A tyrosine on a beta strand marks the site studied here, on the subtilisin-like protease SBT3.11 (isoform X4) of flowering plants. The binder is a 65-residue miniprotein with two helices. All structures are models, and whether binding rises or falls is a computed prediction that no experiment has checked.

Target sequence, possibly a single domain of the protein: MSAQSVDSASASPAVHIVYMEKPRDEEPEAYHLRTLASVLGSEEAAREALVYSYKNAASGFSAKLTPNQVAEVSKQEGVLQVVPSRTYQLHSGSAGLH

Starting binder: SEEVRRIIRELIVLITMLPILLRVIRERAEQGVSEERLREYRERARALRRAIRRLMRRLRRALAQ

Here is the predicted structure of the unmutated complex.
């Protein structure tokens, strides 16, 4: 690794999919935004990072997250797993969907 | 089309979630969670399979236009 890449706290954000428990008494998007805001520090930052909120059969969302933010989101209550969005990472999305 | 792209994105999320849910079921069973909780997770997996089938049908229709 180069001198900066391992120690860098802020690599560029990339889209990740966050799989969560189903909320019982809350709208899914509100739950997803609240979870994301607790990591990003504000609801405004959460809205900017949120790419999509999955409301149908899946419970979770996709968002632009740095590696440090992925680690913090993974600790949040109700998060089952965080995975990178392999098919629709920023590079693939910009190249394939003109 | 934008509808086709949205359907494909959602399909990928659902298809990716299924093995995660199956792993969670295994791990929670090993941790000794109740049968009621395990049944809830299994019901989510079944609902997920049904949603994938519905989205595949929607995709086929959107591509046939």
């Amino acid at each position: 690794m180069s001198a900066q890449s391992v120690d860098s706290a802020s690599a560029s954000p990339a889209v990740h999919i966050v799989y969560m428990e189903k909320p019982r008494d809350e709208e899914p998007e509100a739950y997803h935004l609240r979870t994301l805001a607790s990591v990003l520090g504000s609801e405004e930052a959460a809205r900017e990072a949120l790419v999509y909120s999955y409301k149908n059969a899946a419970s979770g969302f996709s968002a632009k997250l740095t590696p440090n933010q992925v680690a913090e989101v993974s600790k949040q209550e109700g998060v089952l797993q965080v995975v990178p969005s392999r098919t629709y990472q920023l590079h693939s999305g910009s190249a394939g969907l003109h | 089309s934008e509808e086709v792209r949205r359907i494909i994105r959602e399909l990928i999320v659902l298809i990716t979630m299924l093995p995660i849910l199956l792993r969670v079921i295994r791990e929670r069973a090993e941790q000794g969670v109740s049968e009621e909780r395990l049944r809830e997770y299994r019901e989510r997996a079944r609902a997920l399979r049904r949603a994938i089938r519905r989205l595949m049908r929607r995709l086929r229709r959107a591509l046939a236009q």

Each mutant is made from, and compared with, the baseline: the best design so far. Substitutions are always in the binder.

## Mutant 1: Ile12Val

Problem: Ile12, in the binder's first helix, rests against target Thr87 and Tyr88. What does Ile12Val do?

Solution: Predicted binding is essentially unchanged, and the starting design remains the baseline. Valine, one carbon smaller, makes no lasting contact with the target, which suggests that this packing contributes little.

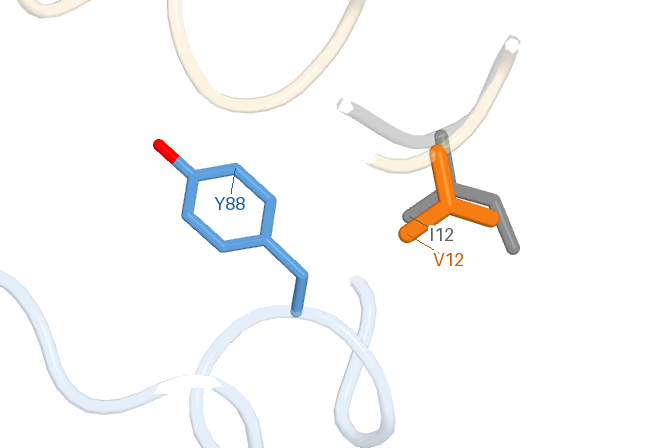
Ile12Val near Tyr88, with the old binder laid onto the new pose; in the close-ups the old side chain is gray, the new one orange and target residues blue. In every panel, a dashed line is a polar contact in that particular model; a bond that most other predictions lack is treated as absent in the text.

## Mutant 2: Ile20Val

Problem: Ile20, also in the first helix, lies against Tyr19 and Gln81 on the target's strands. How does Ile20Val fare?

Solution: It is predicted to impair binding and is dropped. The mutant cannot be placed reliably on the target, so its contacts are unknown. The shorter side chain may cover Tyr19 less well, a loss this baseline seems unable to absorb.

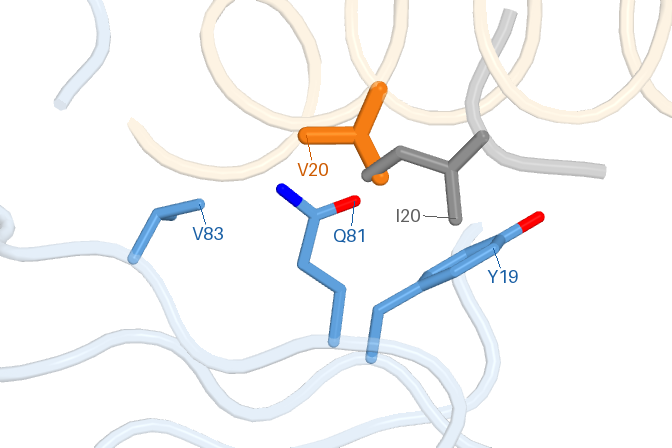
Ile20Val with target Tyr19, Gln81 and Val83.

## Mutant 3: Tyr41Leu

Problem: Tyr41, in the second helix, both hydrogen-bonds to and leans on Glu21 in a target loop. What follows from Tyr41Leu?

Solution: The prediction is a severe impairment of binding, with no dependable model of the complex, so Tyr41 stays. Leucine has neither a hydroxyl to offer the carboxylate nor a flat ring, and either loss could matter.

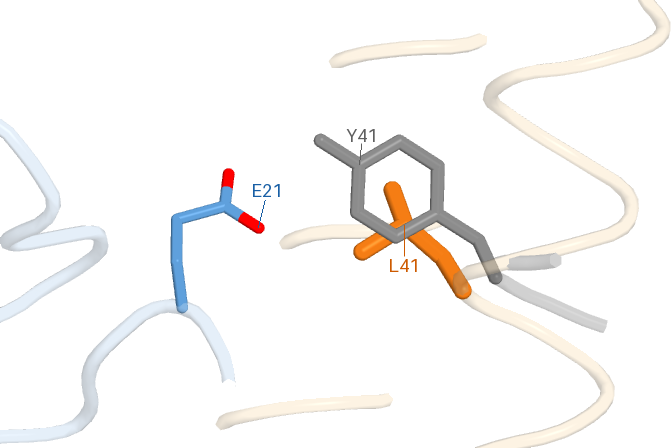
Tyr41Leu beside target Glu21.

## Mutant 4: Ile20Trp

Problem: Ile20Trp puts a large aromatic group where isoleucine meets target Tyr19 and Gln81. What is the effect?

Solution: This substitution is predicted to impair binding greatly and is discarded. No trustworthy arrangement emerges. The rigid indole is probably too bulky for the space between helix and strands.

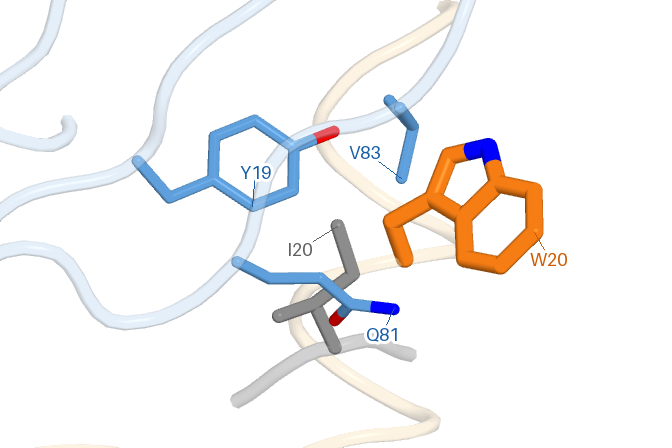
Ile20Trp with target Tyr19, Gln81 and Val83.

## Mutant 5: Val13Tyr

Problem: Val13, in the first helix, nestles against target Ile17, Tyr19 and Tyr54, with a backbone hydrogen bond to Tyr19. What happens with Val13Tyr?

Solution: Binding is predicted to be impaired, and valine is kept. The mutant's placement is uncertain, but a tyrosine ring may well crowd a spot already lined by large target side chains.

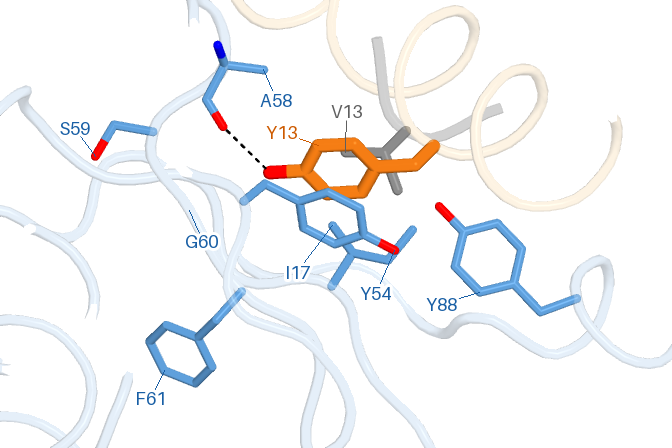
Val13Tyr amid target residues including Ile17, Tyr54 and Phe61.

## Mutant 6: Thr16Leu

Problem: Thr16, a helical turn further along, sits against target Tyr19. What does the more hydrophobic Thr16Leu do?

Solution: Predicted binding hardly moves, and the baseline stands. Leucine only grazes target Ile17 and Tyr19, so its extra nonpolar surface apparently finds little to bury itself against.

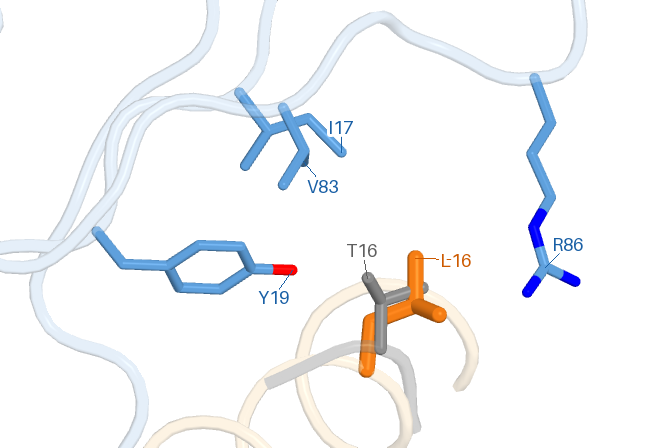
Thr16Leu with target Ile17, Tyr19, Val83 and Arg86.

## Mutant 7: Arg5Gly/Leu14Phe/Leu48Pro

Problem: In the first helix, Arg5 has no regular target partner and Leu14 touches target Ala58. In the second, Leu48 touches target Ala57. How does Arg5Gly/Leu14Phe/Leu48Pro compare?

Solution: Together they are predicted to impair binding, and none is retained. The complex is too uncertain to read. Glycine and proline both tend to destabilize helices, a plausible cause, though no single substitution can be blamed.

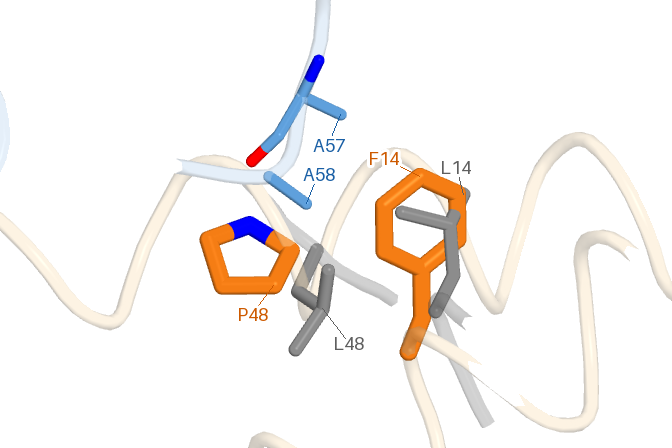
Leu14Phe and Leu48Pro near target Ala57 and Ala58.

## Mutant 8: Arg44Glu

Problem: Arg44, in the second helix, hydrogen-bonds to the backbone of target Met20 and lies along target Lys22. What comes of reversing its charge with Arg44Glu?

Solution: The reversal is predicted to impair binding sharply and is rejected. No clear binding mode is found. Glutamate is shorter and cannot donate a hydrogen bond to a backbone carbonyl, and target Glu21 may also repel it.

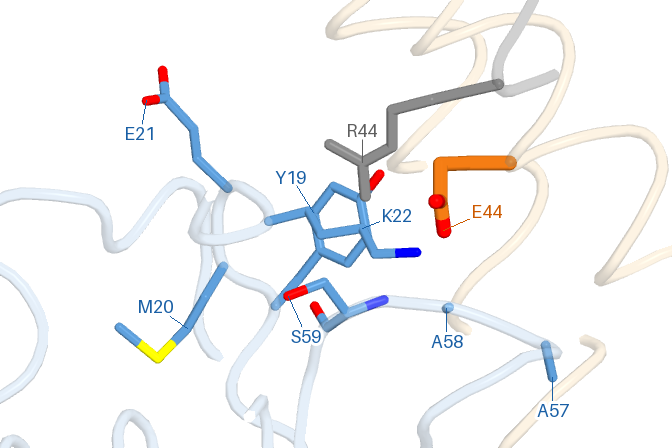
Arg44Glu with target Met20, Glu21, Lys22 and their neighbours.

## Mutant 9: Met17Lys

Problem: Binder Met17, in the first helix, contacts target Tyr19 and Ala58. What is expected of Met17Lys, similar in length but charged?

Solution: Predicted binding is heavily impaired, so methionine stays. The mutant has no well-defined position on the target. Burying a charge between an aromatic ring and a methyl group would cost it its surrounding water, which likely explains the result.

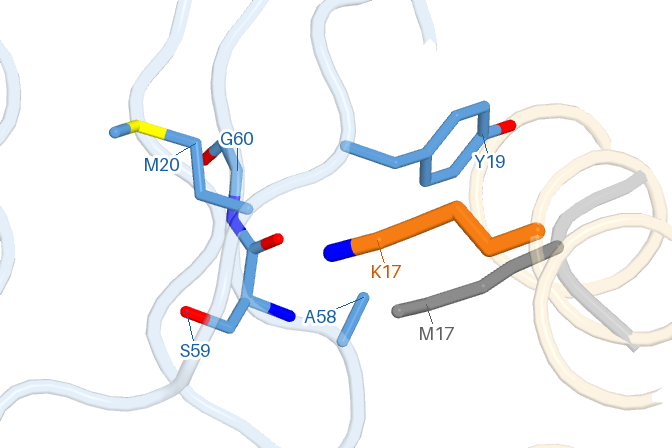
Met17Lys laid onto the earlier design's pose, near target Tyr19, Ala58 and Ser59.

## Mutant 10: Leu21Met/Arg44Lys/Leu48Gln

Problem: Binder Leu21, in the first helix, makes no persistent target contact. Arg44 engages the target's Met20 backbone and Lys22, and Leu48 meets target Ala57. What does Leu21Met/Arg44Lys/Leu48Gln do?

Solution: The combination is predicted to impair binding and is set aside, with no reliable contacts to inspect. Lysine lacks arginine's broad, flat end, and glutamine makes a nonpolar contact polar. Either could contribute, as could the methionine.

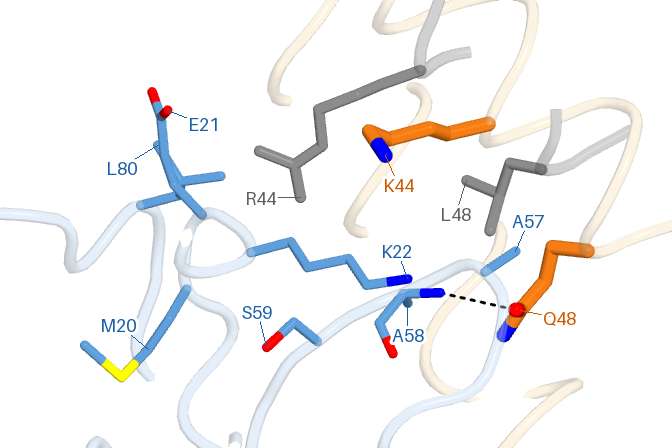
Arg44Lys and Leu48Gln near target Met20, Lys22 and Ala57.

## Mutant 11: Ile20Met

Problem: Ile20Met offers target Tyr19 and Gln81 an unbranched side chain of about isoleucine's volume. What results?

Solution: Impaired binding is predicted, and the modelled complex is doubtful. Ile20 is kept. With valine and tryptophan also faring worse, this baseline seems sensitive to shape here, and hydrophobicity alone appears insufficient.

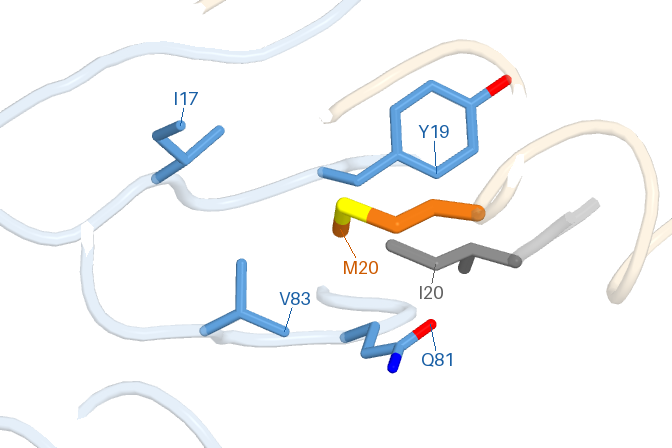
Ile20Met with target Ile17, Tyr19, Gln81 and Val83.

## Mutant 12: Ile8Leu/Met17Phe/Leu48Ser

Problem: Ile8, in the first helix, has no consistent target contact. Binder Met17 touches target Tyr19 and Ala58, and Leu48 touches target Ala57. How does Ile8Leu/Met17Phe/Leu48Ser fare?

Solution: It is predicted to impair binding, cannot be docked convincingly and is not adopted. Small, polar serine may give up the Ala57 contact. Every mutant replacing Leu48 has fared worse, but always with other substitutions present.

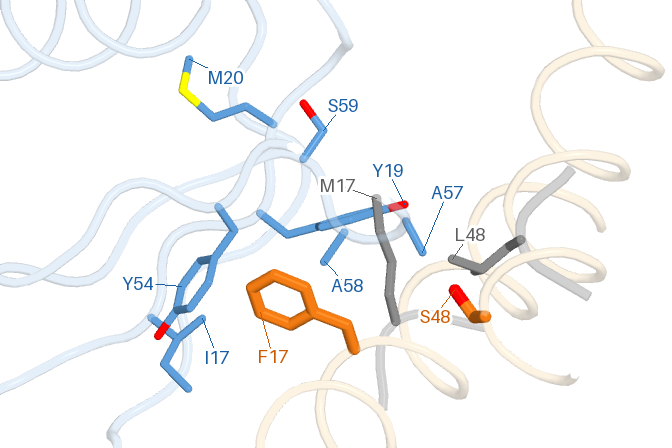
Met17Phe and Leu48Ser near target Tyr19, Ala57 and Ala58.

## Mutant 13: Arg9Lys/Leu14Met/Met17Phe

Problem: Along the first helix, Arg9 brushes target Tyr88, Leu14 meets target Ala58, and Met17 meets target Tyr19 and Ala58. What is the effect of Arg9Lys/Leu14Met/Met17Phe?

Solution: No appreciable change in binding is predicted, so the baseline holds. Binder Lys9 and Met14 make no stable target contacts, while Phe17 keeps methionine's partners. Position 17 thus seems to accept another nonpolar side chain, which makes phenylalanine a less likely cause of the previous mutant's decline.

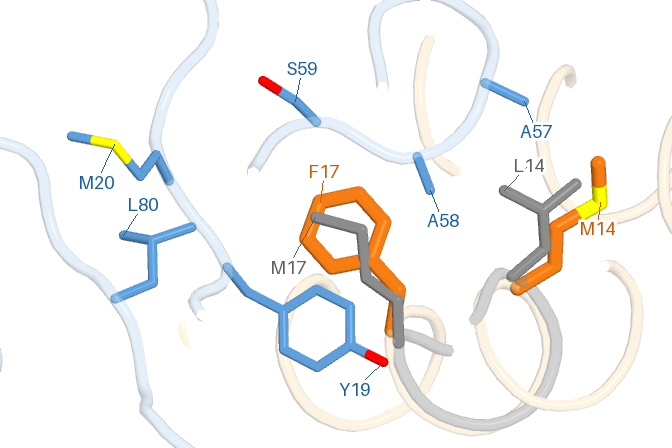
Met17Phe and Leu14Met near target Tyr19, Ala57 and Ala58.

## Mutant 14: Arg23Leu

Problem: Arg23, in the first helix, hydrogen-bonds to target Gln81. What happens with Arg23Leu?

Solution: Leucine here is predicted to impair binding, and arginine is retained. The mutant's orientation is unresolved, but its side chain cannot hydrogen-bond to the glutamine amide, which is the likely cost.

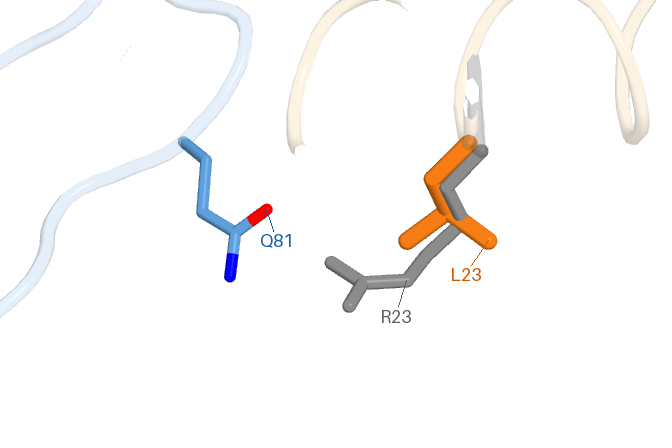
Arg23Leu laid onto the earlier design's pose, beside target Gln81.

## Mutant 15: Arg44Trp

Problem: Arg44Trp exchanges the arginine that meets the target's Met20 backbone and Lys22 for an uncharged aromatic residue. What does it do?

Solution: It is predicted to improve binding greatly and becomes the baseline. Trp44 lies against target Glu21, Lys22 and Ser59 and hydrogen-bonds to the backbone of target Ala57. The broad indole probably succeeds by spanning two loops while its NH anchors it. A positive charge appears unnecessary here, so the glutamate mutant more likely suffered from lost surface, the lack of a donor or its own negative charge.

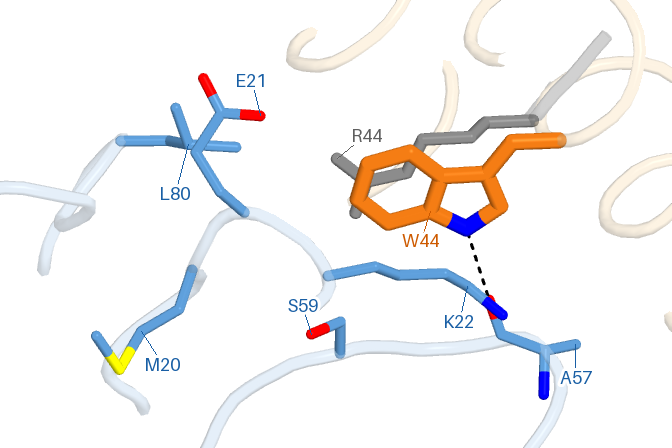
Arg44Trp with target residues including Glu21, Lys22, Ala57 and Ser59.

## Mutant 16: Glu10Phe/Pro19Arg/Ala47Ser

Problem: In the Trp44 baseline, first-helix residues Glu10 and Pro19 have no sustained target contact, and second-helix Ala47 just reaches target Ala57. How does Glu10Phe/Pro19Arg/Ala47Ser compare?

Solution: The set is predicted to improve binding, and all three substitutions are carried forward. Phe10 settles against target Tyr54, binder Arg19 has no regular partner, and Ser47 still only skims Ala57. Elsewhere, Ile20 gains contact with target Leu80, Val13 loses its packing and backbone hydrogen bond with target Tyr19, and Leu14 loses a contact with target Ala57.

The new aromatic pairing may help, and removing a proline may regularize the helix and shift how it sits. These contributions cannot be separated.

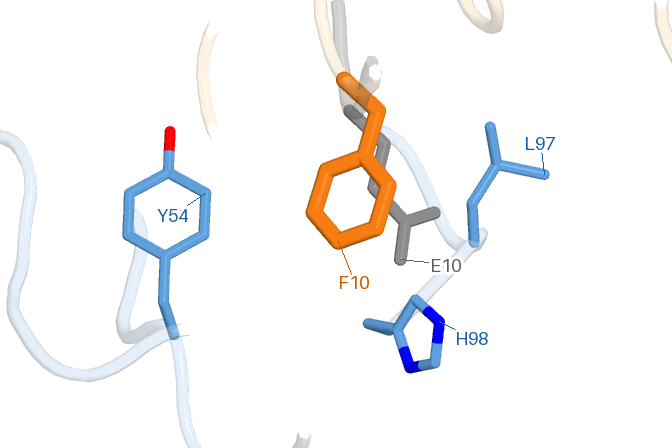
Glu10Phe with target Tyr54, Leu97 and His98.

## Mutant 17: Arg9His/Ile20Val/Met56Arg

Problem: In the updated baseline, Arg9 rests on target Thr87, and Ile20 on target Tyr19, Leu80 and Gln81. Met56, in the second helix, has no lasting target contact. What follows from Arg9His/Ile20Val/Met56Arg?

Solution: Predicted binding stays about level, and the baseline is kept. His9 retains the Thr87 packing and hydrogen-bonds to target Tyr54 and Thr87. Val20 keeps Leu80 and Gln81 but loses Tyr19, and Arg56 does not engage the target. Valine's cost, seen alone in the starting design, may be offset by histidine's bonds or may be smaller in this remodelled interface.

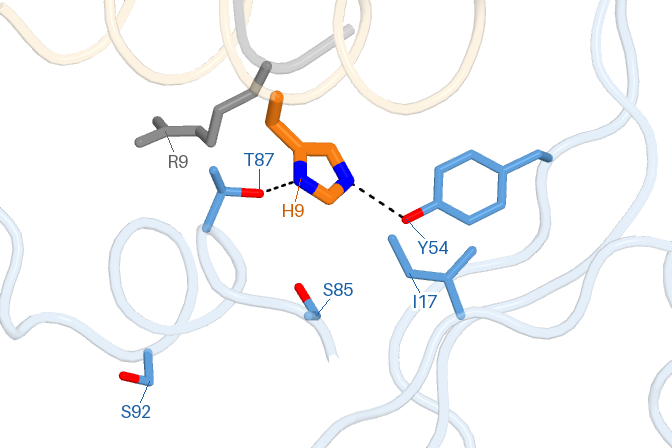
Arg9His with target residues including Tyr54, Ser85 and Thr87.

## What this target wants

The best design is mutant 16, which carries Glu10Phe/Pro19Arg/Arg44Trp/Ala47Ser. It is predicted to bind far better than the start, and its interface is modelled with confidence.

Final binder: SEEVRRIIRFLIVLITMLRILLRVIRERAEQGVSEERLREYREWARSLRRAIRRLMRRLRRALAQ

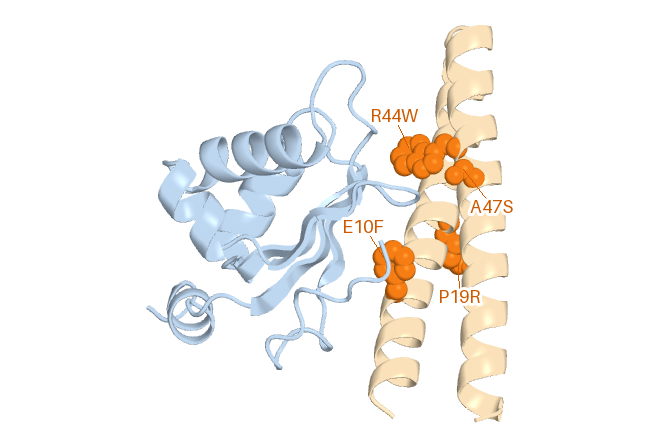
The whole final complex, with the target pale blue, the binder pale orange and side chains that differ from the start as orange spheres.

On the first helix, the predictions favor nonpolar cover for target Tyr19: methionine or perhaps phenylalanine at binder position 17, and isoleucine at 20, with Thr16 alongside. Target Tyr54 is met by compact Val13 and aromatic Phe10, although phenylalanine's benefit is never isolated. Positions 12 and 16 tolerate the modest changes tried.

On the second helix, they favor tryptophan at 44, whose ring and hydrogen-bond donor suit the target loops around Lys22 and Ala57 and give the clearest predicted gain. Leu48 is worth keeping beside Ala57, on less direct evidence.

Polar partners complete the preferred interface: binder Tyr41 for target Glu21, and binder Arg23 for target Gln81. The final model also has salt bridges from binder Arg28 and Arg37 to target Glu21, and from binder Glu40 to target Arg24. None is tested by substitution, and Arg37 also lies near the like charge of Arg24.

The predictions argue against large rings at binder positions 13 and 20, lysine at 17, glutamate at 44, and leucine in place of the hydrogen-bonding side chains at 23 and 41.